Side-chain changes in a nanobody directed at RNA polymerase subunit epsilon

The site considered here, on DNA-directed RNA polymerase subunit epsilon from Lactobacillaceae, mixes exposed leucines and aromatic rings with charges of both signs. A binder has to cover the nonpolar surface without stranding the neighbouring polar groups, which need new partners once water is displaced. All structures and binding outcomes described here are computed rather than measured.

Target sequence: MIYKVLYQPNPQENPKRESTKSLYLNANTEAEVRDLIRDNTSYTVEYIQPLAGKHLEFEQKEPGFKITEFK

Starting nanobody (VHH): EVQVVESGGGLVQPGGSLRLSCAASGFPGPFSDFIVGWYRQAPGNQHERVAIIFPDGSTKYPDSVKGRFTISRDNAKNTGYLQMNSLKSEDTAVYYCATEGFYRGYGGGEYWGQGTQVTVSS

The predicted pose of the binder on its target:
Amino acid sequence: MIYKVLYQPNPQENPKRESTKSLYLNANTEAEVRDLIRDNTSYTVEYIQPLAGKHLEFEQKEPGFKITEFK
Amino acid sequence: EVQVVESGGGLVQPGGSLRLSCAASGFPGPFSDFIVGWYRQAPGNQHERVAIIFPDGSTKYPDSVKGRFTISRDNAKNTGYLQMNSLKSEDTAVYYCATEGFYRGYGGGEYWGQGTQVTVSS
Repeated sequence: MIYKVLYQPNPQENPKRESTKSLYLNANTEAEVRDLIRDNTSYTVEYIQPLAGKHLEFEQKEPGFKITEFK
Repeated sequence: EVQVVESGGGLVQPGGSLRLSCAASGFPGPFSDFIVGWYRQAPGNQHERVAIIFPDGSTKYPDSVKGRFTISRDNAKNTGYLQMNSLKSEDTAVYYCATEGFYRGYGGGEYWGQGTQVTVSS
């Protein structure tokens, strides 16, 4: 399942609007997504949601779409 | 055309309360799929995020306002809210509502209101 993750790349007490970024992960559960981010990055996760159906199709068509892979 | 309009700002004494509203219209999808954030800017400072609410209803606040500010939304009315309690002079700023579709398929735009002034002074 593809998850869209909103995150802050630098740990900060007060995130700035322009510092919020997104990435996409293939995982089985939200818990696995959190583990992958914790184990492979110093990012602060803001929000996680799975993509499915027409939303996934449209998201995949946008320029710059890619699945982040660790290791 | 997407429109975002803030209201509810004004002059209030320290310790007082205000409730800001963020009326939105013209979105390419349901408001429930949009992220709503409240930002403030005082003269000479950068924008600071003071609250954010995500499509699942979860929220985040910086320590400077945690426990005093509450973001909420009414998806049926396409409206976001910021309840501000125990206001302090350092909360004086222009407050902006910003909305962004969670899915990039909605065009990926971020929409800001014109801002509403909040002044906390005795």

Numbering is sequential along each chain and follows no antibody scheme. Target residues are always marked as such, and all others belong to the binder.

In the starting model, F102 of CDR3 lies against target strand residues K4, L6, Y47 and Q49, while Y103, R104 and G105 run along the target's helix around H55 and E59. CDR2 covers target E46 and Y47. Framework R49 forms a salt bridge with target E46, as E110 does with target R17. Each mutant is made from, and compared with, the best design so far, called the current lead.

1. I35T+F102H+R104Y versus the current lead: predicted binding is weaker. In the lead, I35 grazes target L6, F102 covers the strands, and R104 lies along target E59 and E62. The mutant cannot be placed reliably, so its contacts are unknown. A more polar ring at 102 or the loss of charge at 104 could be responsible, but neither is isolated. The starting design remains the lead.

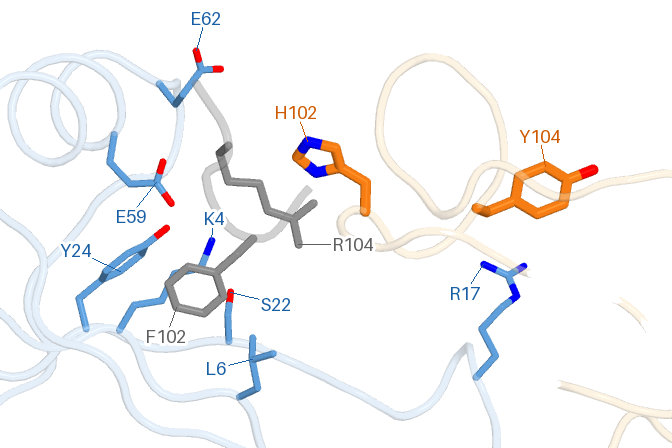
F102H and R104Y are overlaid on the earlier design's pose near target K4, L6, E59 and E62, with old side chains in gray, new ones in orange and target residues in blue. The close-ups each come from a single predicted structure, whose polar contacts are dashed; the discussion ignores those that don't recur across predictions.

2. For G105H, predicted binding to the target is much higher. Glycine offers only a backbone hydrogen bond to target E59. Histidine keeps that bond, adds another to target H55, and rests against target F58, E59 and E62. Elsewhere, I35 settles onto target L6. The imidazole probably suits this spot because it can both cover surface and satisfy a polar partner. This mutant becomes the lead.

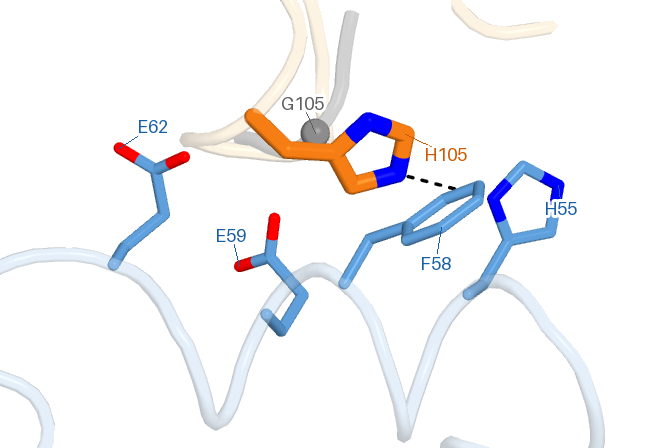
G105H is shown with target H55, F58, E59 and E62.

3. E100W is evaluated for its effect on binding, and the prediction is strongly unfavorable. E100, in CDR3, has no persistent contact with the target, and the mutant yields no dependable pose. No lost contact of E100 explains the result, although the bulky indole may be hard to accommodate in this version of the loop. The lead is unchanged.

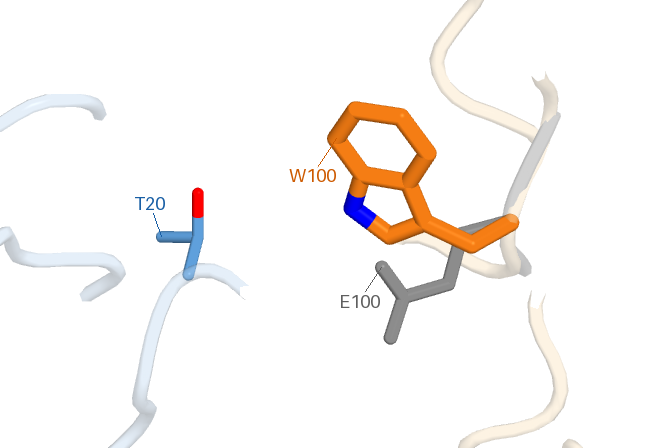
E100W is overlaid on the earlier design's pose, with target T20.

4. With D56N+F102L+R104S present, the binder's hold on the target is predicted to loosen. N56 preserves the contacts with target Y47. L102 keeps the backbone bond to target K4 and still meets target Y47 and Q49, but no longer packs against target K4 or L6. S104 exchanges arginine's contacts with target E62 and P63 for a hydrogen bond to target K4. I35 and F54 also leave target L6, and Y103 loses its bond to target Q49. Poorer coverage of the strands is a plausible cause, and the mutations are not kept.

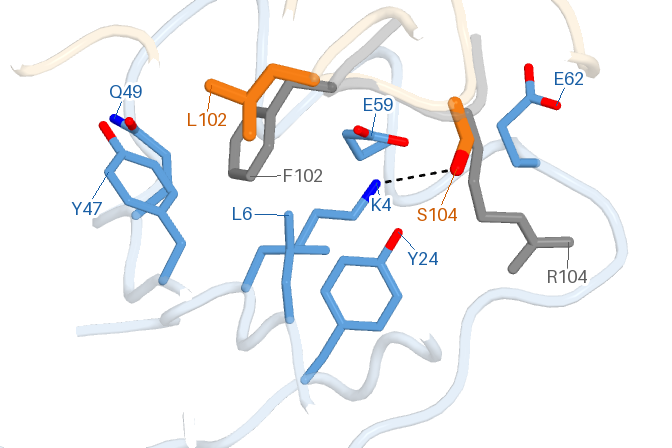
F102L and R104S are shown with target K4, L6, Y47, Q49, E59 and E62.

5. One would expect the D56W mutant to bind much more weakly than the current lead. D56, in CDR2, sits against target Y47 and makes a backbone hydrogen bond to it. With tryptophan, no convincing complex emerges. This turn may be unable to house so large a ring, even beside an aromatic partner. D56 stays.

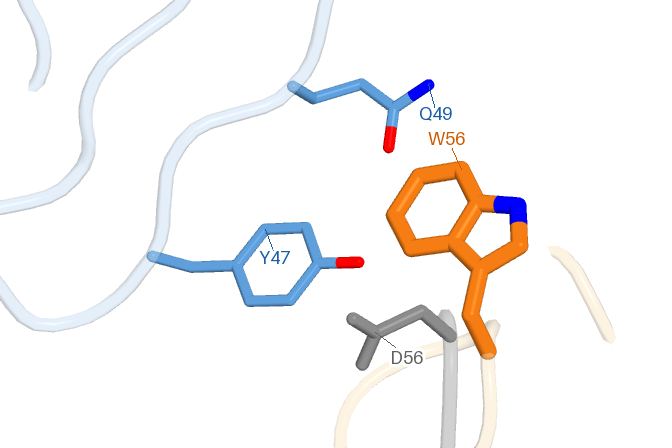
D56W is shown with target Y47 and Q49.

6. Y106S versus the current lead: weaker predicted binding. Y106, in CDR3, only brushes target H55, and serine makes no lasting contact. K60 meanwhile gains a salt bridge to target E46 and a hydrogen bond to the backbone of target V45. These contacts explain the decline poorly, so the tyrosine may serve mainly to shape the loop. It is retained.

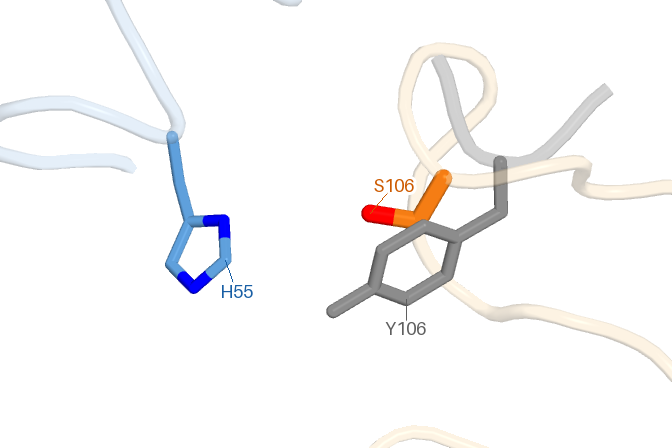
Y106S is shown with target H55.

7. For D33Q+F54Y+D56Q, computed binding is lower. Q33, in CDR1, loses a marginal contact with target H55. Y54 keeps the packing against target L6, E46 and Y47 and adds a hydrogen bond to that glutamate, while Q56 extends to target Q49. Y106 moves onto target H55 and E110 pairs with target R17, but I35 leaves target L6 and R104 loses its bond to target P63. The added polar contacts may not repay their desolvation, though no single mutation can be blamed. The lead stands.

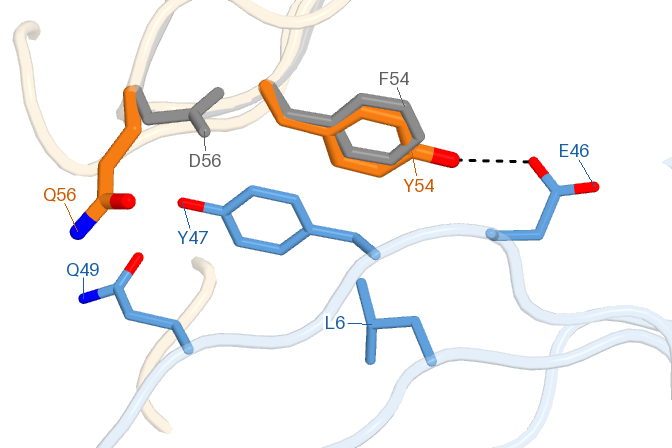
F54Y and D56Q are shown with target L6, E46, Y47 and Q49.

8. K60L+Y103S+H105G is assessed, and the predicted effect on binding is strongly unfavorable. In the lead, K60 of CDR2 rests on target E46, Y103 bonds to target Q49 and covers target L51, H55 and E59, and H105 lies on the helix. The mutant has no trustworthy pose. Removing both rings and a complementary charge probably strips away too much of the interface, and the set is discarded.

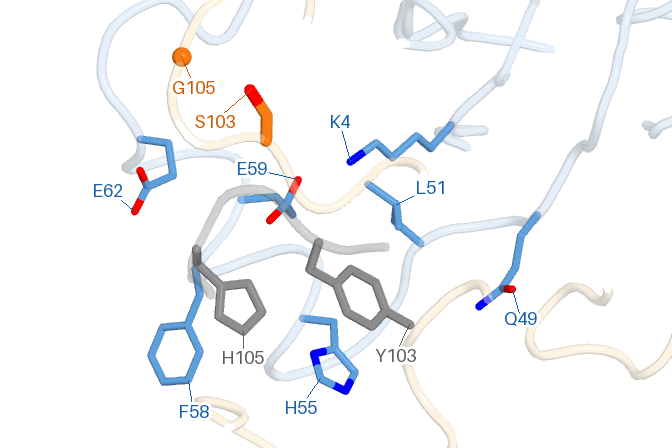
Y103S and H105G are overlaid on the earlier design's pose, with target Q49, L51, H55, F58 and E59.

9. With E100W+R104S+E110D in place, the binder's hold is predicted to tighten. W100 packs against target R17, and D110 forms a salt bridge with this arginine, which E110 only skimmed. S104 keeps the backbone bond to target E59, gives up target E62 and P63, and hydrogen-bonds to target K4. An indole and a carboxylate are both good partners for a guanidinium group. Since E100W alone fares badly in mutant 3, one or both of the smaller residues may allow the ring to settle. All three mutations enter the lead, joining G105H.

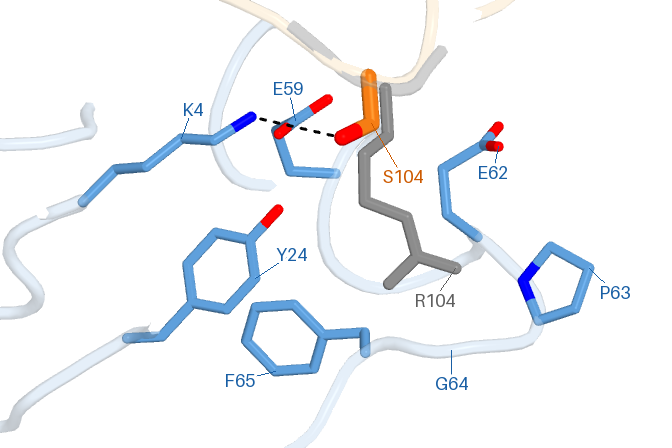
R104S is shown with target K4, Y24, E59, E62 and P63.

10. The S58I+S104R+H105G mutant would be expected to bind far more weakly than the current lead. I58, in CDR2, packs against target Y47, which serine hardly reached. R104 recovers target E62 and P63 but lacks the bond to target K4, and G105 keeps only glancing contact with the helix. Losing the histidine is probably costly, in line with mutant 2, although the other mutations may contribute. None is kept.

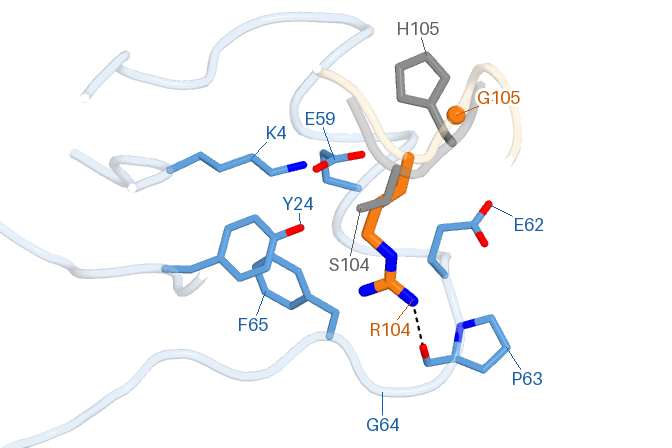
S104R and H105G are shown with target K4, E59, E62 and P63.

11. W100E+F102P+S104R versus the current lead: much weaker predicted binding. The mutations remove the indole on target R17, the phenyl ring on the strands and the hydroxyl bonded to target K4, and no reliable pose is found. Proline also restricts the backbone and lacks an amide hydrogen, which may disrupt the backbone bond between position 102 and target K4. The effects cannot be separated, and the lead is unchanged.

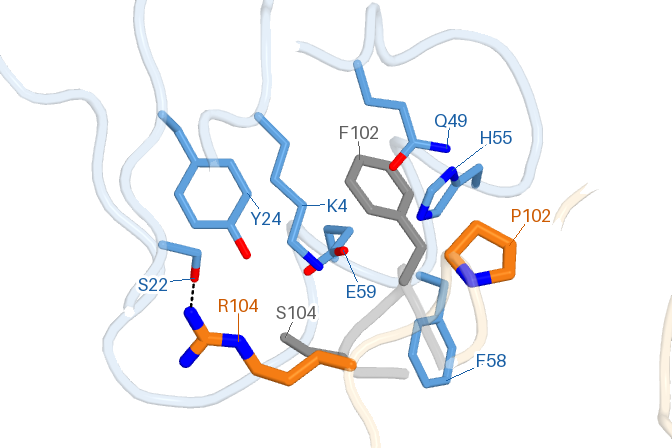
S104R and F102P are shown with target K4, Q49, H55 and E59.

12. For W100E+S104R+H105G, modelled binding is much lower. The binder shifts, with E100 forming a salt bridge to target K4 but also lying near the like charge of target E59. R104 makes only faint contacts and G105 no steady ones. V2 and P28 reach target F58 and D33 bonds to target Q49, while binder Q46, F54 and K60 lose target K16, L6 and E46, respectively. The new contacts appear to be poor substitutes for the old, and the mutant is set aside.

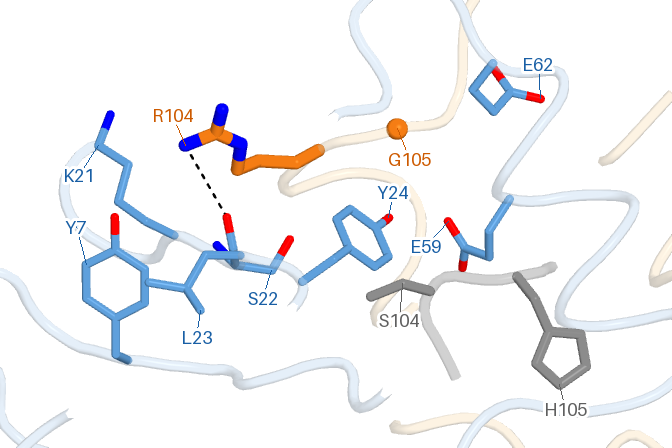
S104R and H105G are shown with the old binder overlaid on the new pose, near target S22, Y24, E59 and E62.

13. Y106S is evaluated again, now in the current lead, and the prediction is strongly unfavorable. The light touch on target H55 disappears as before, but this time the pose shifts. F54, K60 and W100 lose target L6, E46 and R17, respectively, while binder D33, F34 and Q46 make new contacts with target Q49, H55 and K16. Such widespread change supports the inference that Y106 helps to organize CDR3. The tyrosine stays.

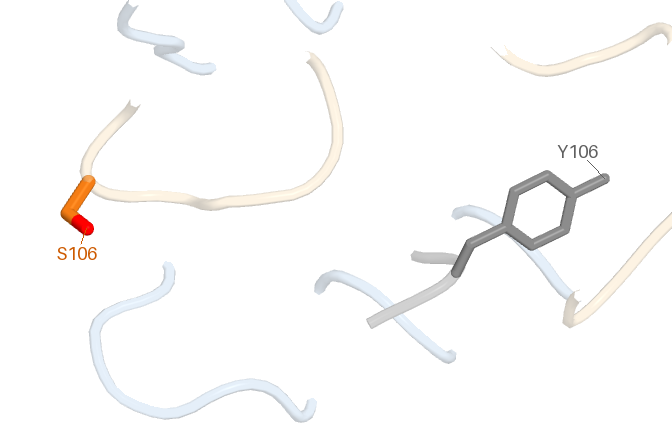
Y106S is shown with the old binder overlaid on the new pose, with no target residue near enough to be drawn.

14. With Y103F present, the binder's hold is expected to loosen greatly. Phenylalanine still covers target L51 and H55, but loses the hydrogen bond to target Q49 and the packing against target E59. Only the hydroxyl differs, so it probably both satisfies the glutamine amide and positions the ring. Y103 is retained.

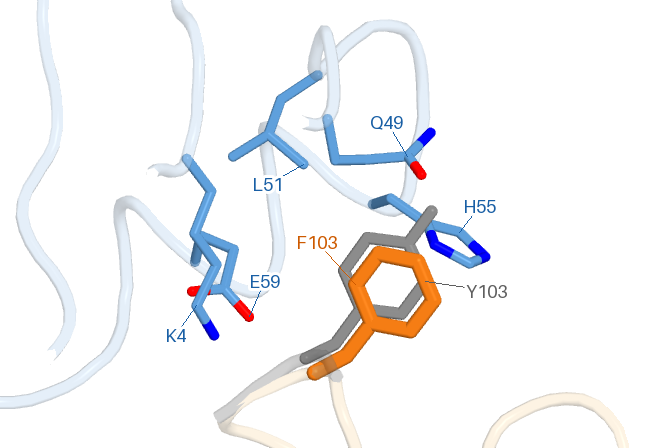
Y103F is shown with target Q49, L51, H55 and E59.

15. One would expect the D56N mutant to bind about as tightly as the current lead. Asparagine reproduces the backbone hydrogen bond and the packing at target Y47. Together with D56W, this suggests that size matters more than charge here, and that D56N is an unlikely cause of the decline in mutant 4. The lead keeps D56.

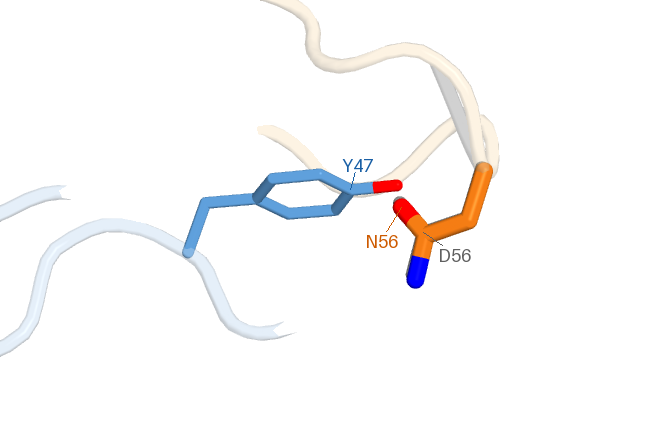
D56N is shown with target Y47.

16. F102Q versus the current lead: far weaker predicted binding. The phenyl ring spans target K4, L6, Y47 and Q49, whereas the glutamine mutant cannot be positioned with confidence. A flexible polar amide is presumably a poor cover for the target's leucine and tyrosine. F102 stays.

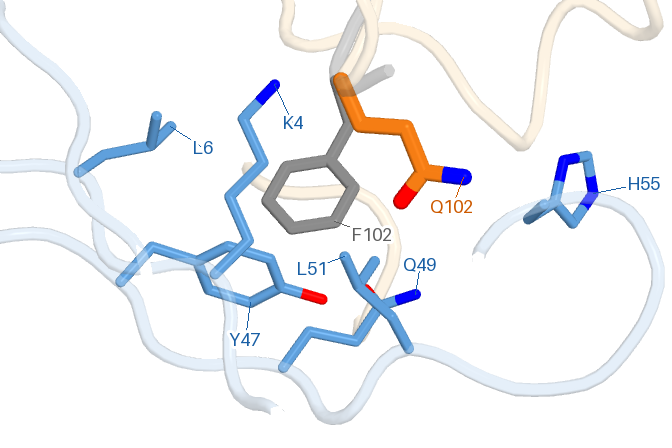
F102Q is overlaid on the earlier design's pose, with target K4, L6, Y47 and Q49.

17. For S104D+Y106N+D110R, predicted binding is much lower. None of the new residues holds a steady contact, so the bonds to target K4 and E59 from position 104 and the salt bridge to target R17 are lost. The pose shifts, bringing P28, D33 and F34 onto the target while binder Q46, K60 and W100 lose their partners. Repulsion is plausible between R110 and target R17, and between D104 and target E59, but the loss of Y106 could also account for the result. The lead stands.

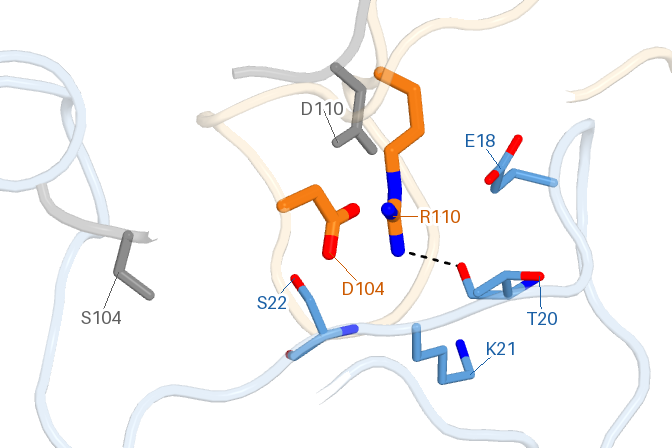
S104D and D110R are shown with the old binder overlaid on the new pose, near target E18, T20, K21 and S22.

18. W100M is assessed for its effect on binding, and the computed verdict is strongly unfavorable. Methionine does not maintain the contact with target R17, and F54 comes away from target L6. Hydrophobicity alone seems insufficient, perhaps because a flat aromatic face can make a cation–π interaction with the arginine. W100 is retained.

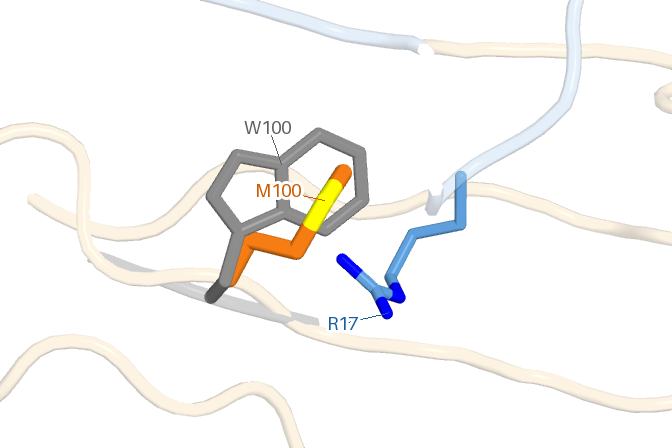
W100M is shown with target R17.

19. With K60A present, the binder's hold is predicted to loosen sharply. K60 lies against target E46, and the alanine mutant gives no well-defined complex. The lysine probably supplies both reach and a favorable charge near the glutamate, although this modest contact only partly explains so large an effect. The mutation is not adopted.

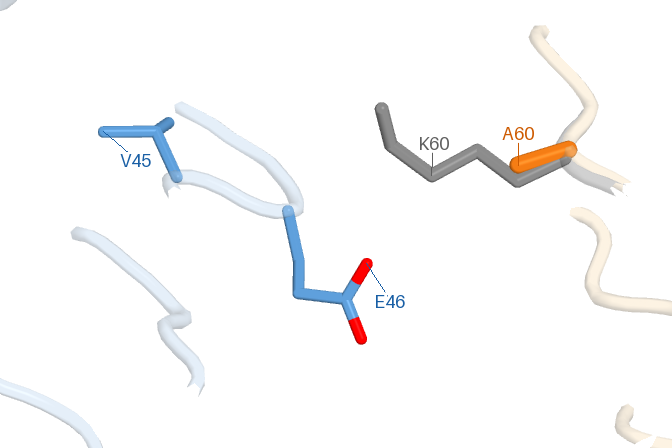
K60A is overlaid on the earlier design's pose, with target V45 and E46.

The best design overall is mutant 9, which carries E100W+R104S+G105H+E110D relative to the start. Its interface is modelled with confidence, and its predicted binding is far better than that of the starting nanobody.

Final sequence: EVQVVESGGGLVQPGGSLRLSCAASGFPGPFSDFIVGWYRQAPGNQHERVAIIFPDGSTKYPDSVKGRFTISRDNAKNTGYLQMNSLKSEDTAVYYCATWGFYSHYGGGDYWGQGTQVTVSS

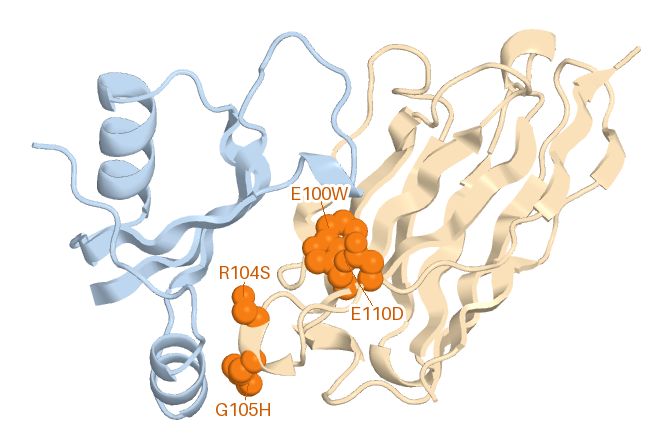
The whole final complex is shown with the target in pale blue, the binder in pale orange and the side chains that differ from the start as orange spheres.

For this target, the predictions favor an interface carried by CDR3 rings, each matched to its surroundings. These are phenylalanine at 102 over target L6 and Y47, tyrosine at 103 with its hydroxyl on target Q49, and histidine at 105 against target H55, F58, E59 and E62. They also favor tryptophan at 100 and aspartate at 110 around target R17, together with serine at 104 bonded to target K4. Those three are supported as a set, since tryptophan introduced alone is disfavored.

Around this core, the models prefer lysine at 60 beside target E46, a compact aspartate or asparagine at 56, and tyrosine at 106 despite its slight direct contact. I35 and F54 complete the cover of target L6, and framework Y39, Q46, H47, R49 and W112 engage the target from P15 to E18. The predictions argue against replacing the CDR3 rings with small or flexible side chains, removing the hydroxyl at 103, placing a large ring at 56 or truncating 60. More tentatively, they also disfavor like charges beside target R17 and E59, and extra polar contacts gained while target L6 is uncovered.